# Nanobody recognition of a Crinkler effector domain

The target was a Crinkler effector protein N-terminal domain-containing protein from the mycorrhizal fungus Rhizophagus irregularis. Its binding site spanned a strand, a helix and neighbouring loops.

Target sequence: MLGCFVVGKDKVFIIETDRIKTISQLRNSIKVYKKNVFKTFDANQITLWKVDIPVMKKLKINTDTNIAQNFGAVKLKEDFDTIEEYFGTNPTAKHIHVIVYLLLPDTTVSKSK

Starting nanobody: QVQLQESGGGLVQAGGSLRLSCAASGTIFSINTMGWYRQAPGKERELVASITSSGSTDYADSVKGRFTISRDNAKNTVYLQMNSLKPEDTAVYYCAVLSVIRDYDDGLKDYWGQGTQVTVSS

The two are predicted to dock like this:
């Protein structure tokens, strides 16, 4: 299972990875589950990042956080790729594995500090 | 609340066919895996067939080639076409929602219908 966190929200949610296979399914499932958060955005405006950090560290993640620099986050780019290709079969329990950003078209949310 | 309503069960002679239906409400049907389970008296509930949101299917060996699971996301409905029925297929059949997403503090939440009786006579 994967722990997922939407930047700017206070709750982690879980993806049961034995019940889906692709990054496209992952993205769509997150958008539908968090419909009230994403109601004004298209699916391609939702950016997914691979991380591996303890759930306790979610308080260090806000809109100002450079997750690539601070946590070694890697963007999930290919919708046809499998979840297993990015995360393996046994992701670490009680960790956040996916950080979800909302991006405007042609704009990357990026801030110093 | 999630509600699942099975229909299409009944009494049928061996070699016959039945089509089970399960209408779902109160759930995000389009992203979840759906399943059919069965339980005969004195036996454990077993997976018969499952279908993912992308349409990938899985079957118990005892039903491969005879049963077909399908889904209609527009109608929030999952089906089980049962052909070449045998007395061993006699059971209560349950529709299930196999949840893909849950809040971190929640336990795994699968949802079950009331069941529909299938009886196959020789």
């Amino acid at each position: 299972m994967l722990g997922c966190f939407v930047v700017g929200k206070d709750k982690v949610f879980i993806i049961e990875t034995d019940r889906i296979k692709t990054i496209s399914q992952l993205r769509n499932s997150i958008k539908v589950y968090k419909k009230n958060v994403f109601k004004t955005f298209d699916a391609n405006q939702i950016t997914l990042w691979k991380v591996d950090i303890p759930v306790m560290k979610k308080l260090k993640i806000n809109t100002d956080t450079n997750i690539a620099q601070n946590f070694g986050a890697v963007k999930l780019k290919e919708d046809f790729d499998t979840i297993e290709e990015y995360f393996g079969t046994n992701p670490t329990a009680k960790h956040i594995h996916v950080i979800v950003y909302l991006l405007l078209p042609d704009t990357t949310v990026s801030k110093s500090k | 609340q999630v509600q699942l309503q099975e229909s299409g069960g009944g009494l049928v002679q061996a070699g016959g066919s039945l089509r089970l239906s399960c209408a779902a409400s109160g759930t995000i049907f389009s992203i979840n895996t759906m399943g059919w389970y069965r339980q005969a008296p004195g036996k454990e509930r077993e997976l018969v067939a499952s279908i993912t949101s992308s349409g990938s299917t899985d079957y118990a060996d005892s039903v491969k080639g005879r049963f077909t699971i399908s889904r209609d996301n527009a109608k929030n409905t999952v089906y089980l076409q049962m052909n070449s029925l045998k007395p061993e297929d006699t059971a209560v059949y349950y529709c299930a929602v196999l949840s893909v997403i849950r809040d971190y503090d929640d336990g795994l939440k699968d949802y079950w219908g009331q069941g529909t009786q299938v009886t196959v006579s020789s």

All structures were computed, and each reported change in binding reflects how a structure prediction model scored that variant's interface, not a measurement. Numbering runs sequentially along each chain rather than following an antibody scheme. Every variant was made from, and compared with, the best design so far, called the working design. Substitutions and CDR loops always belong to the nanobody.

## S99P + I101F

S99P + I101F, both in CDR3, scored above the starting nanobody and became the working design. I101 had rested against target F13, I15, S29 and Y33. The larger phenylalanine kept these partners and reached target L26 and I30, suggesting fuller occupation of the hydrophobic surface between strand and helix. Proline preserved the backbone hydrogen bond to target R19 and may have stiffened the loop, although binder D103 lost its backbone bond to target Y33. Neither substitution could be credited alone.

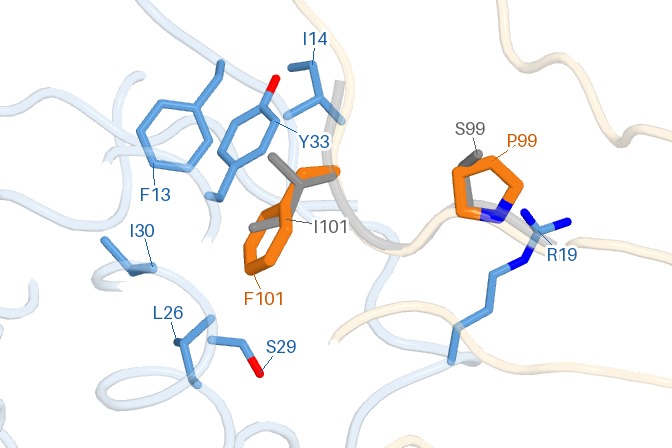
S99P + I101F near target F13, R19, L26, I30 and Y33, with old side chains gray, new ones orange and target residues blue. These views use one predicted model apiece and draw its polar contacts as dashes; a bond that most other predictions lack is treated as absent in the text.

## I31Q + S53Y

I31Q + S53Y underperformed badly in silico, and the model could not place the binder reliably. In CDR1, I31 had covered target S29, V32 and Y33, while S53 in CDR2 had hydrogen-bonded to target Q25. A polar amide on that largely hydrophobic patch, or a bulky ring replacing serine, might have been responsible.

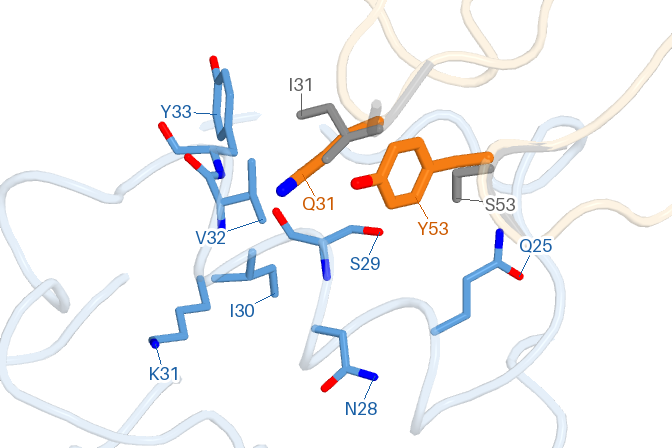
I31Q + S53Y overlaid on the earlier pose, near target Q25, S29, V32 and Y33.

## S56V + Y104R

S56V + Y104R scored far below the working design and left the binding mode uncertain. S56 in CDR2 had only grazed target K21. Y104 in CDR3, however, had lain against target V12, I14 and V55, with a main-chain hydrogen bond to V12. Putting a charge on this nonpolar surface seemed the likelier cause.

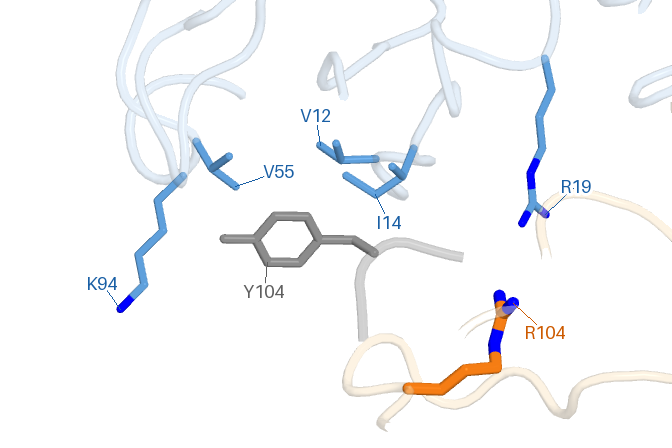
Y104R overlaid on the earlier pose, near target V12, I14, V55 and K94.

## Y104W + L108F

The CDR3 pair Y104W + L108F underperformed in silico. Tryptophan retained tyrosine's contacts and added target K94, whereas F108 kept target R19 but lost leucine's contact with target E16. That loss may have mattered, though a cost from the larger tryptophan could not be excluded.

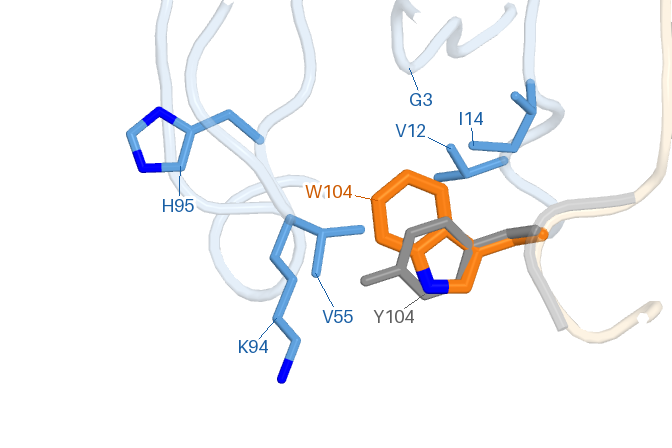
Y104W among target V12, I14, V55 and K94.

## L98G + V100L

With L98G + V100L, the score fell far below the working design's, and no dependable complex emerged. Both CDR3 residues had leaned on target R19, and V100 had also met target I20 and formed a main-chain hydrogen bond with target E16. Glycine removed a side chain and probably loosened the loop, while leucine may have been too long for valine's space.

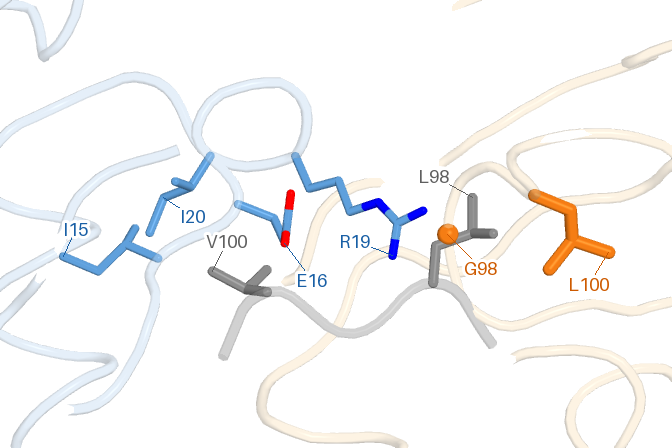
L98G + V100L overlaid on the earlier pose, near target I15, E16, R19 and I20.

## Y104L

On its own, Y104L scored below the working design. Leucine still touched target V12 and I14, but lost target V55 and the main-chain bond to V12. Binder R102 shifted from target I14 toward E16 and approached the like-charged R19, while binder L108 traded target E16 for M1. Hydrophobicity alone apparently could not hold this stretch of CDR3 in place.

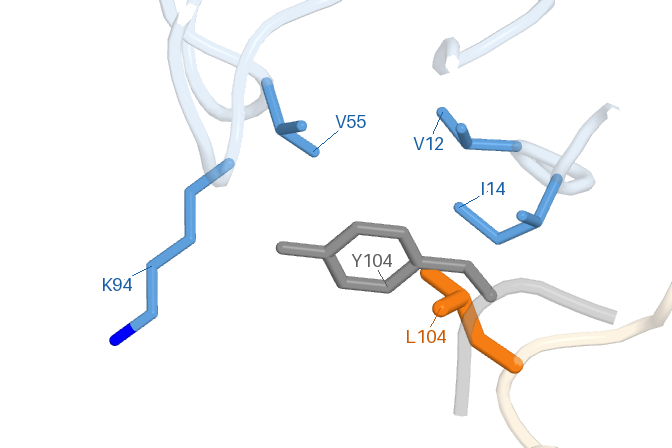
Y104L beside target V12, I14, V55 and K94.

## L108S

L108S underperformed the working design in silico. Leucine had lain against target E16 and R19, whereas serine made no lasting contact. Charged residues also offer aliphatic stems, and the short polar side chain was probably unable to cover them.

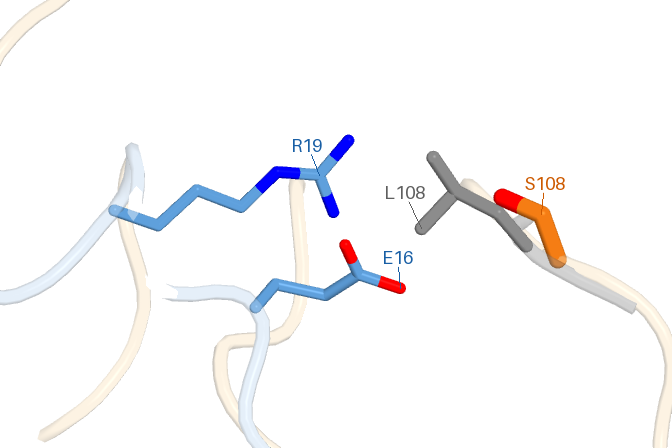
L108S near target E16 and R19.

## D58N + G107P

D58N + G107P outperformed the working design in silico and replaced it. Neither position, in CDR2 and CDR3 respectively, engaged the target consistently before or after, so contacts did not explain the gain. Proline may have restrained the loop, or removing a negative charge may have helped.

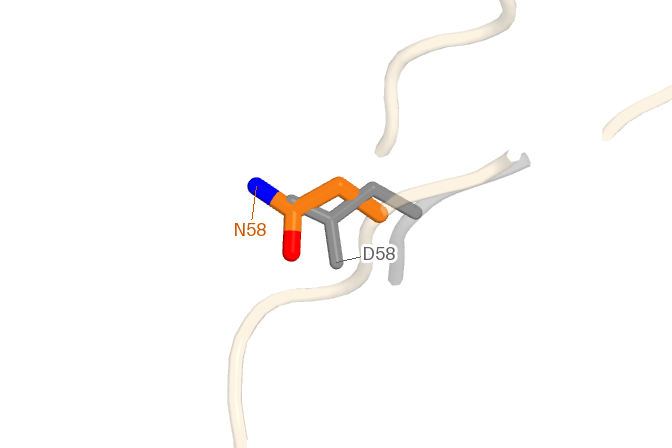
D58N, with no target residue close enough to be drawn.

## T33V

T33V, in CDR1, scored above the working design and was carried forward. Threonine had hydrogen-bonded to the backbone of target R19; the similarly shaped valine made nonpolar contact with that residue instead. Binder S53 also lost its hydrogen bond to target Q25. Since burying a hydroxyl costs its interactions with water, simple packing may have been the better bargain here.

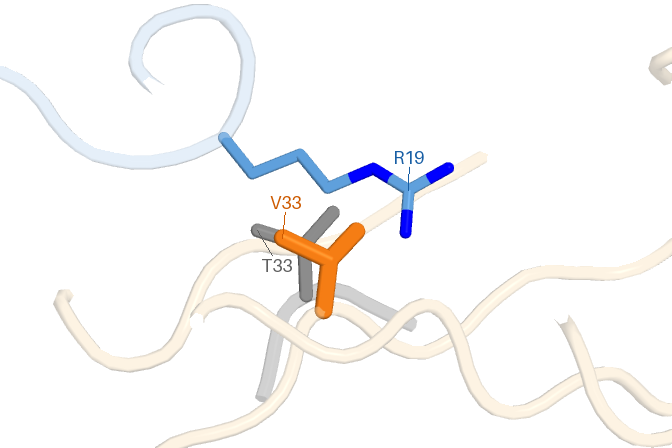
T33V beside target R19.

## Y104F

Y104F scored about level with the working design and was not adopted. Phenylalanine kept the main-chain bond to target V12 and the contacts with V12, I14 and V55, and also reached target K94. Together with the leucine result, this suggested that the ring mattered and its hydroxyl was dispensable.

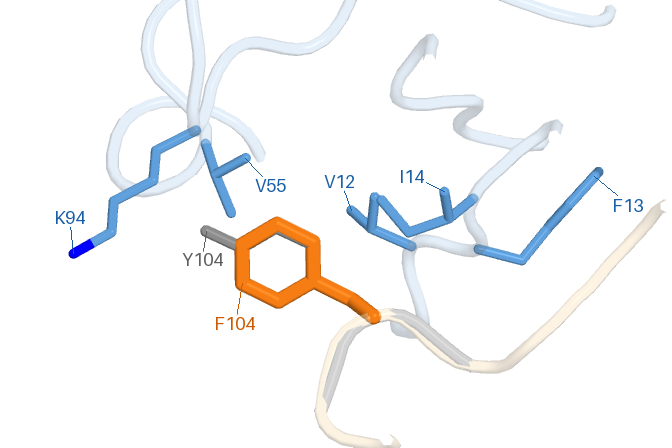
Y104F among target V12, I14, V55 and K94.

## I31V

I31V performed much like the working design in silico, so isoleucine stayed. The shorter valine held on to target S29 and V32 but no longer reached Y33, a contact that evidently contributed little.

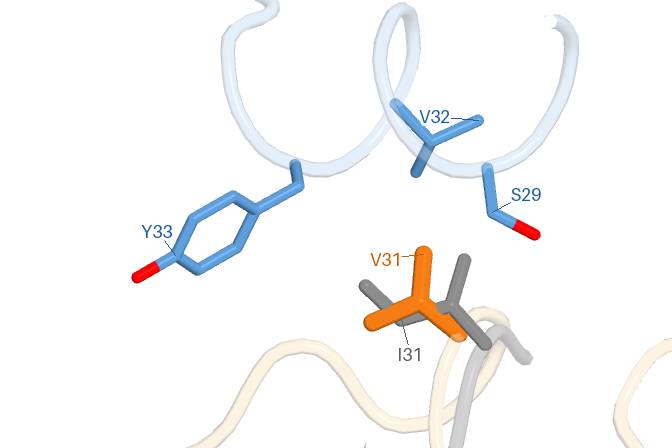
I31V facing target S29, V32 and Y33.

## S54F + F101V

S54F + F101V scored below the working design. In CDR2, phenylalanine gave up serine's hydrogen bond to target Q25, while still touching it and adding target I20. V101 retained target F13, I15 and Y33 but fell short of L26, S29 and I30. Binder I31 also lost target S29, and binder V100 and L108 lost target R19. An underfilled hydrophobic surface was a plausible cause, as was the missing hydrogen bond.

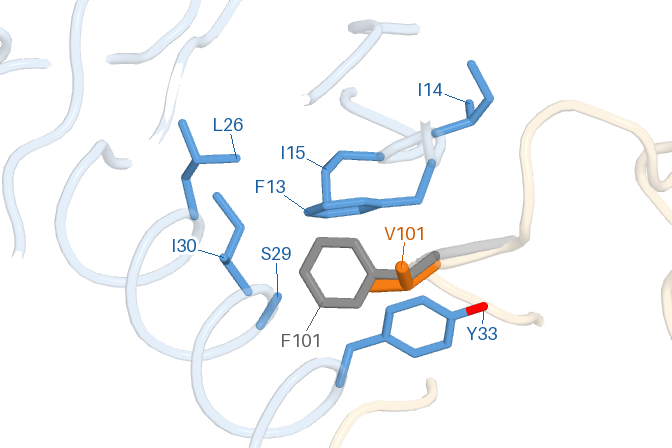
F101V near target F13, I15, L26, S29, I30 and Y33.

## D103N

D103N left the score essentially unchanged and was set aside. The CDR3 aspartate had hydrogen-bonded to target Y33, whereas asparagine only brushed target V12, F13, I14 and Y33. Neither the charge nor the bond appeared essential.

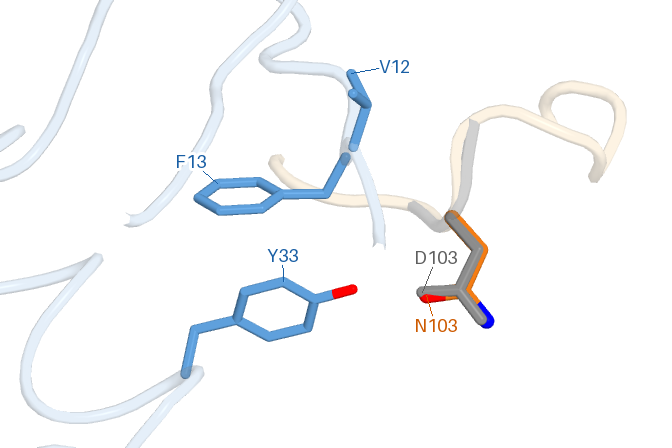
D103N near target V12, F13 and Y33.

## P99E

P99E underperformed by a wide margin in silico. The backbone hydrogen bond to target R19 survived, but glutamate formed no salt bridge with it. Binder S54 lost its packing against target Q25, and binder L108 lost target R19. These modest changes hardly explained so large a drop; lost rigidity or a poorly accommodated charge may have contributed.

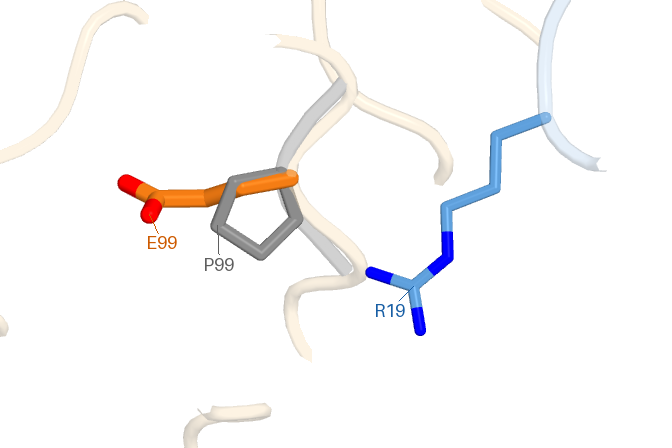
P99E beside target R19.

## I28F + S53L

I28F + S53L came in below the working design. In CDR1, phenylalanine met target Y33 just as isoleucine had. S53 had skimmed target S29, and leucine made only glancing contact with target R19, I20, Q25 and S29. The added bulk brought no firm new interaction, but the contacts did not explain the decline.

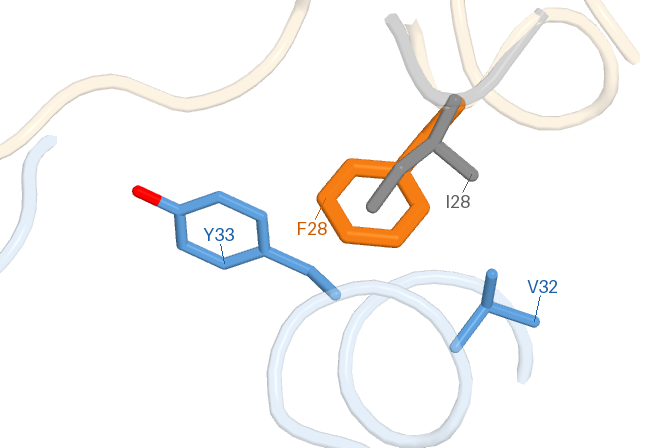
I28F near target V32 and Y33.

## I31D + R102A

I31D + R102A scored far below the working design, with no trustworthy placement of the binder. R102 in CDR3 had formed a salt bridge with target E16, lain along target I14 and hydrogen-bonded to its main chain. Alanine removed the charge and most of the side chain, while aspartate put a charge where I31 had covered target V32 and Y33. Either could have disrupted the interface.

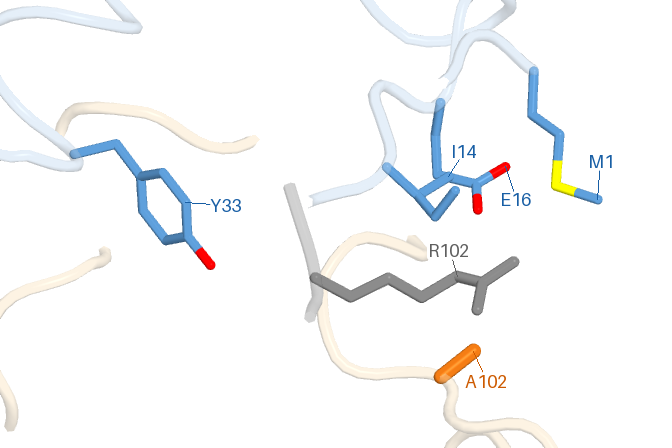
R102A overlaid on the earlier pose, near target M1, I14, E16 and Y33.

## The final design

The best design carried T33V + D58N + S99P + I101F + G107P. It scored far above the starting nanobody, and its interface was predicted with confidence.

Final sequence: QVQLQESGGGLVQAGGSLRLSCAASGTIFSINVMGWYRQAPGKERELVASITSSGSTNYADSVKGRFTISRDNAKNTVYLQMNSLKPEDTAVYYCAVLPVFRDYDDPLKDYWGQGTQVTVSS

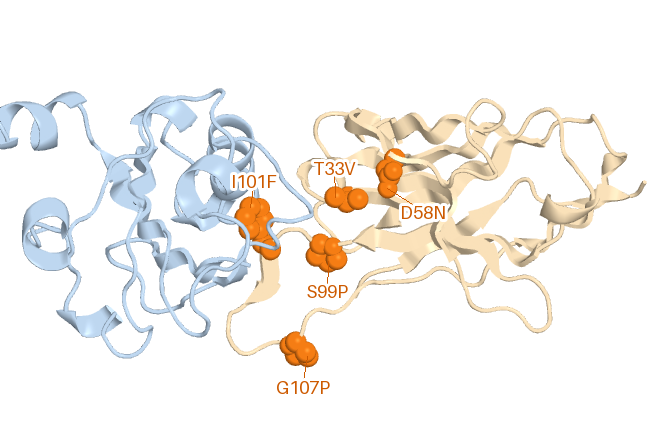
The final complex, with the target pale blue, the binder pale orange and side chains that differ from the start as orange spheres.

## What the predictions favored

CDR3 carried most of the modelled interface, with binder V100, R102 and Y104 pairing through their main chains with target E16, I14 and V12. The predictions favored tyrosine or phenylalanine at binder position 104 and leucine at 108. The best design also had phenylalanine at 101 between the target's strand and helix, prolines at 99 and 107, and asparagine at 58, all introduced in pairs. Binder R102 and D110 supplied salt bridges to target E16 and R19, and binder L98 lay against R19.

Outside CDR3, valine was preferred to threonine at binder position 33, isoleucine or valine suited 31, and S54 bonded to target Q25. Binder position 103 accepted aspartate or asparagine.

The clearest substitutions to avoid were P99E, Y104L and L108S. Paired variants also argued, less directly, against polar or charged residues at binder position 31, arginine at 104, added bulk at 53, 54 or 100, and smaller side chains at 98, 101 or 102.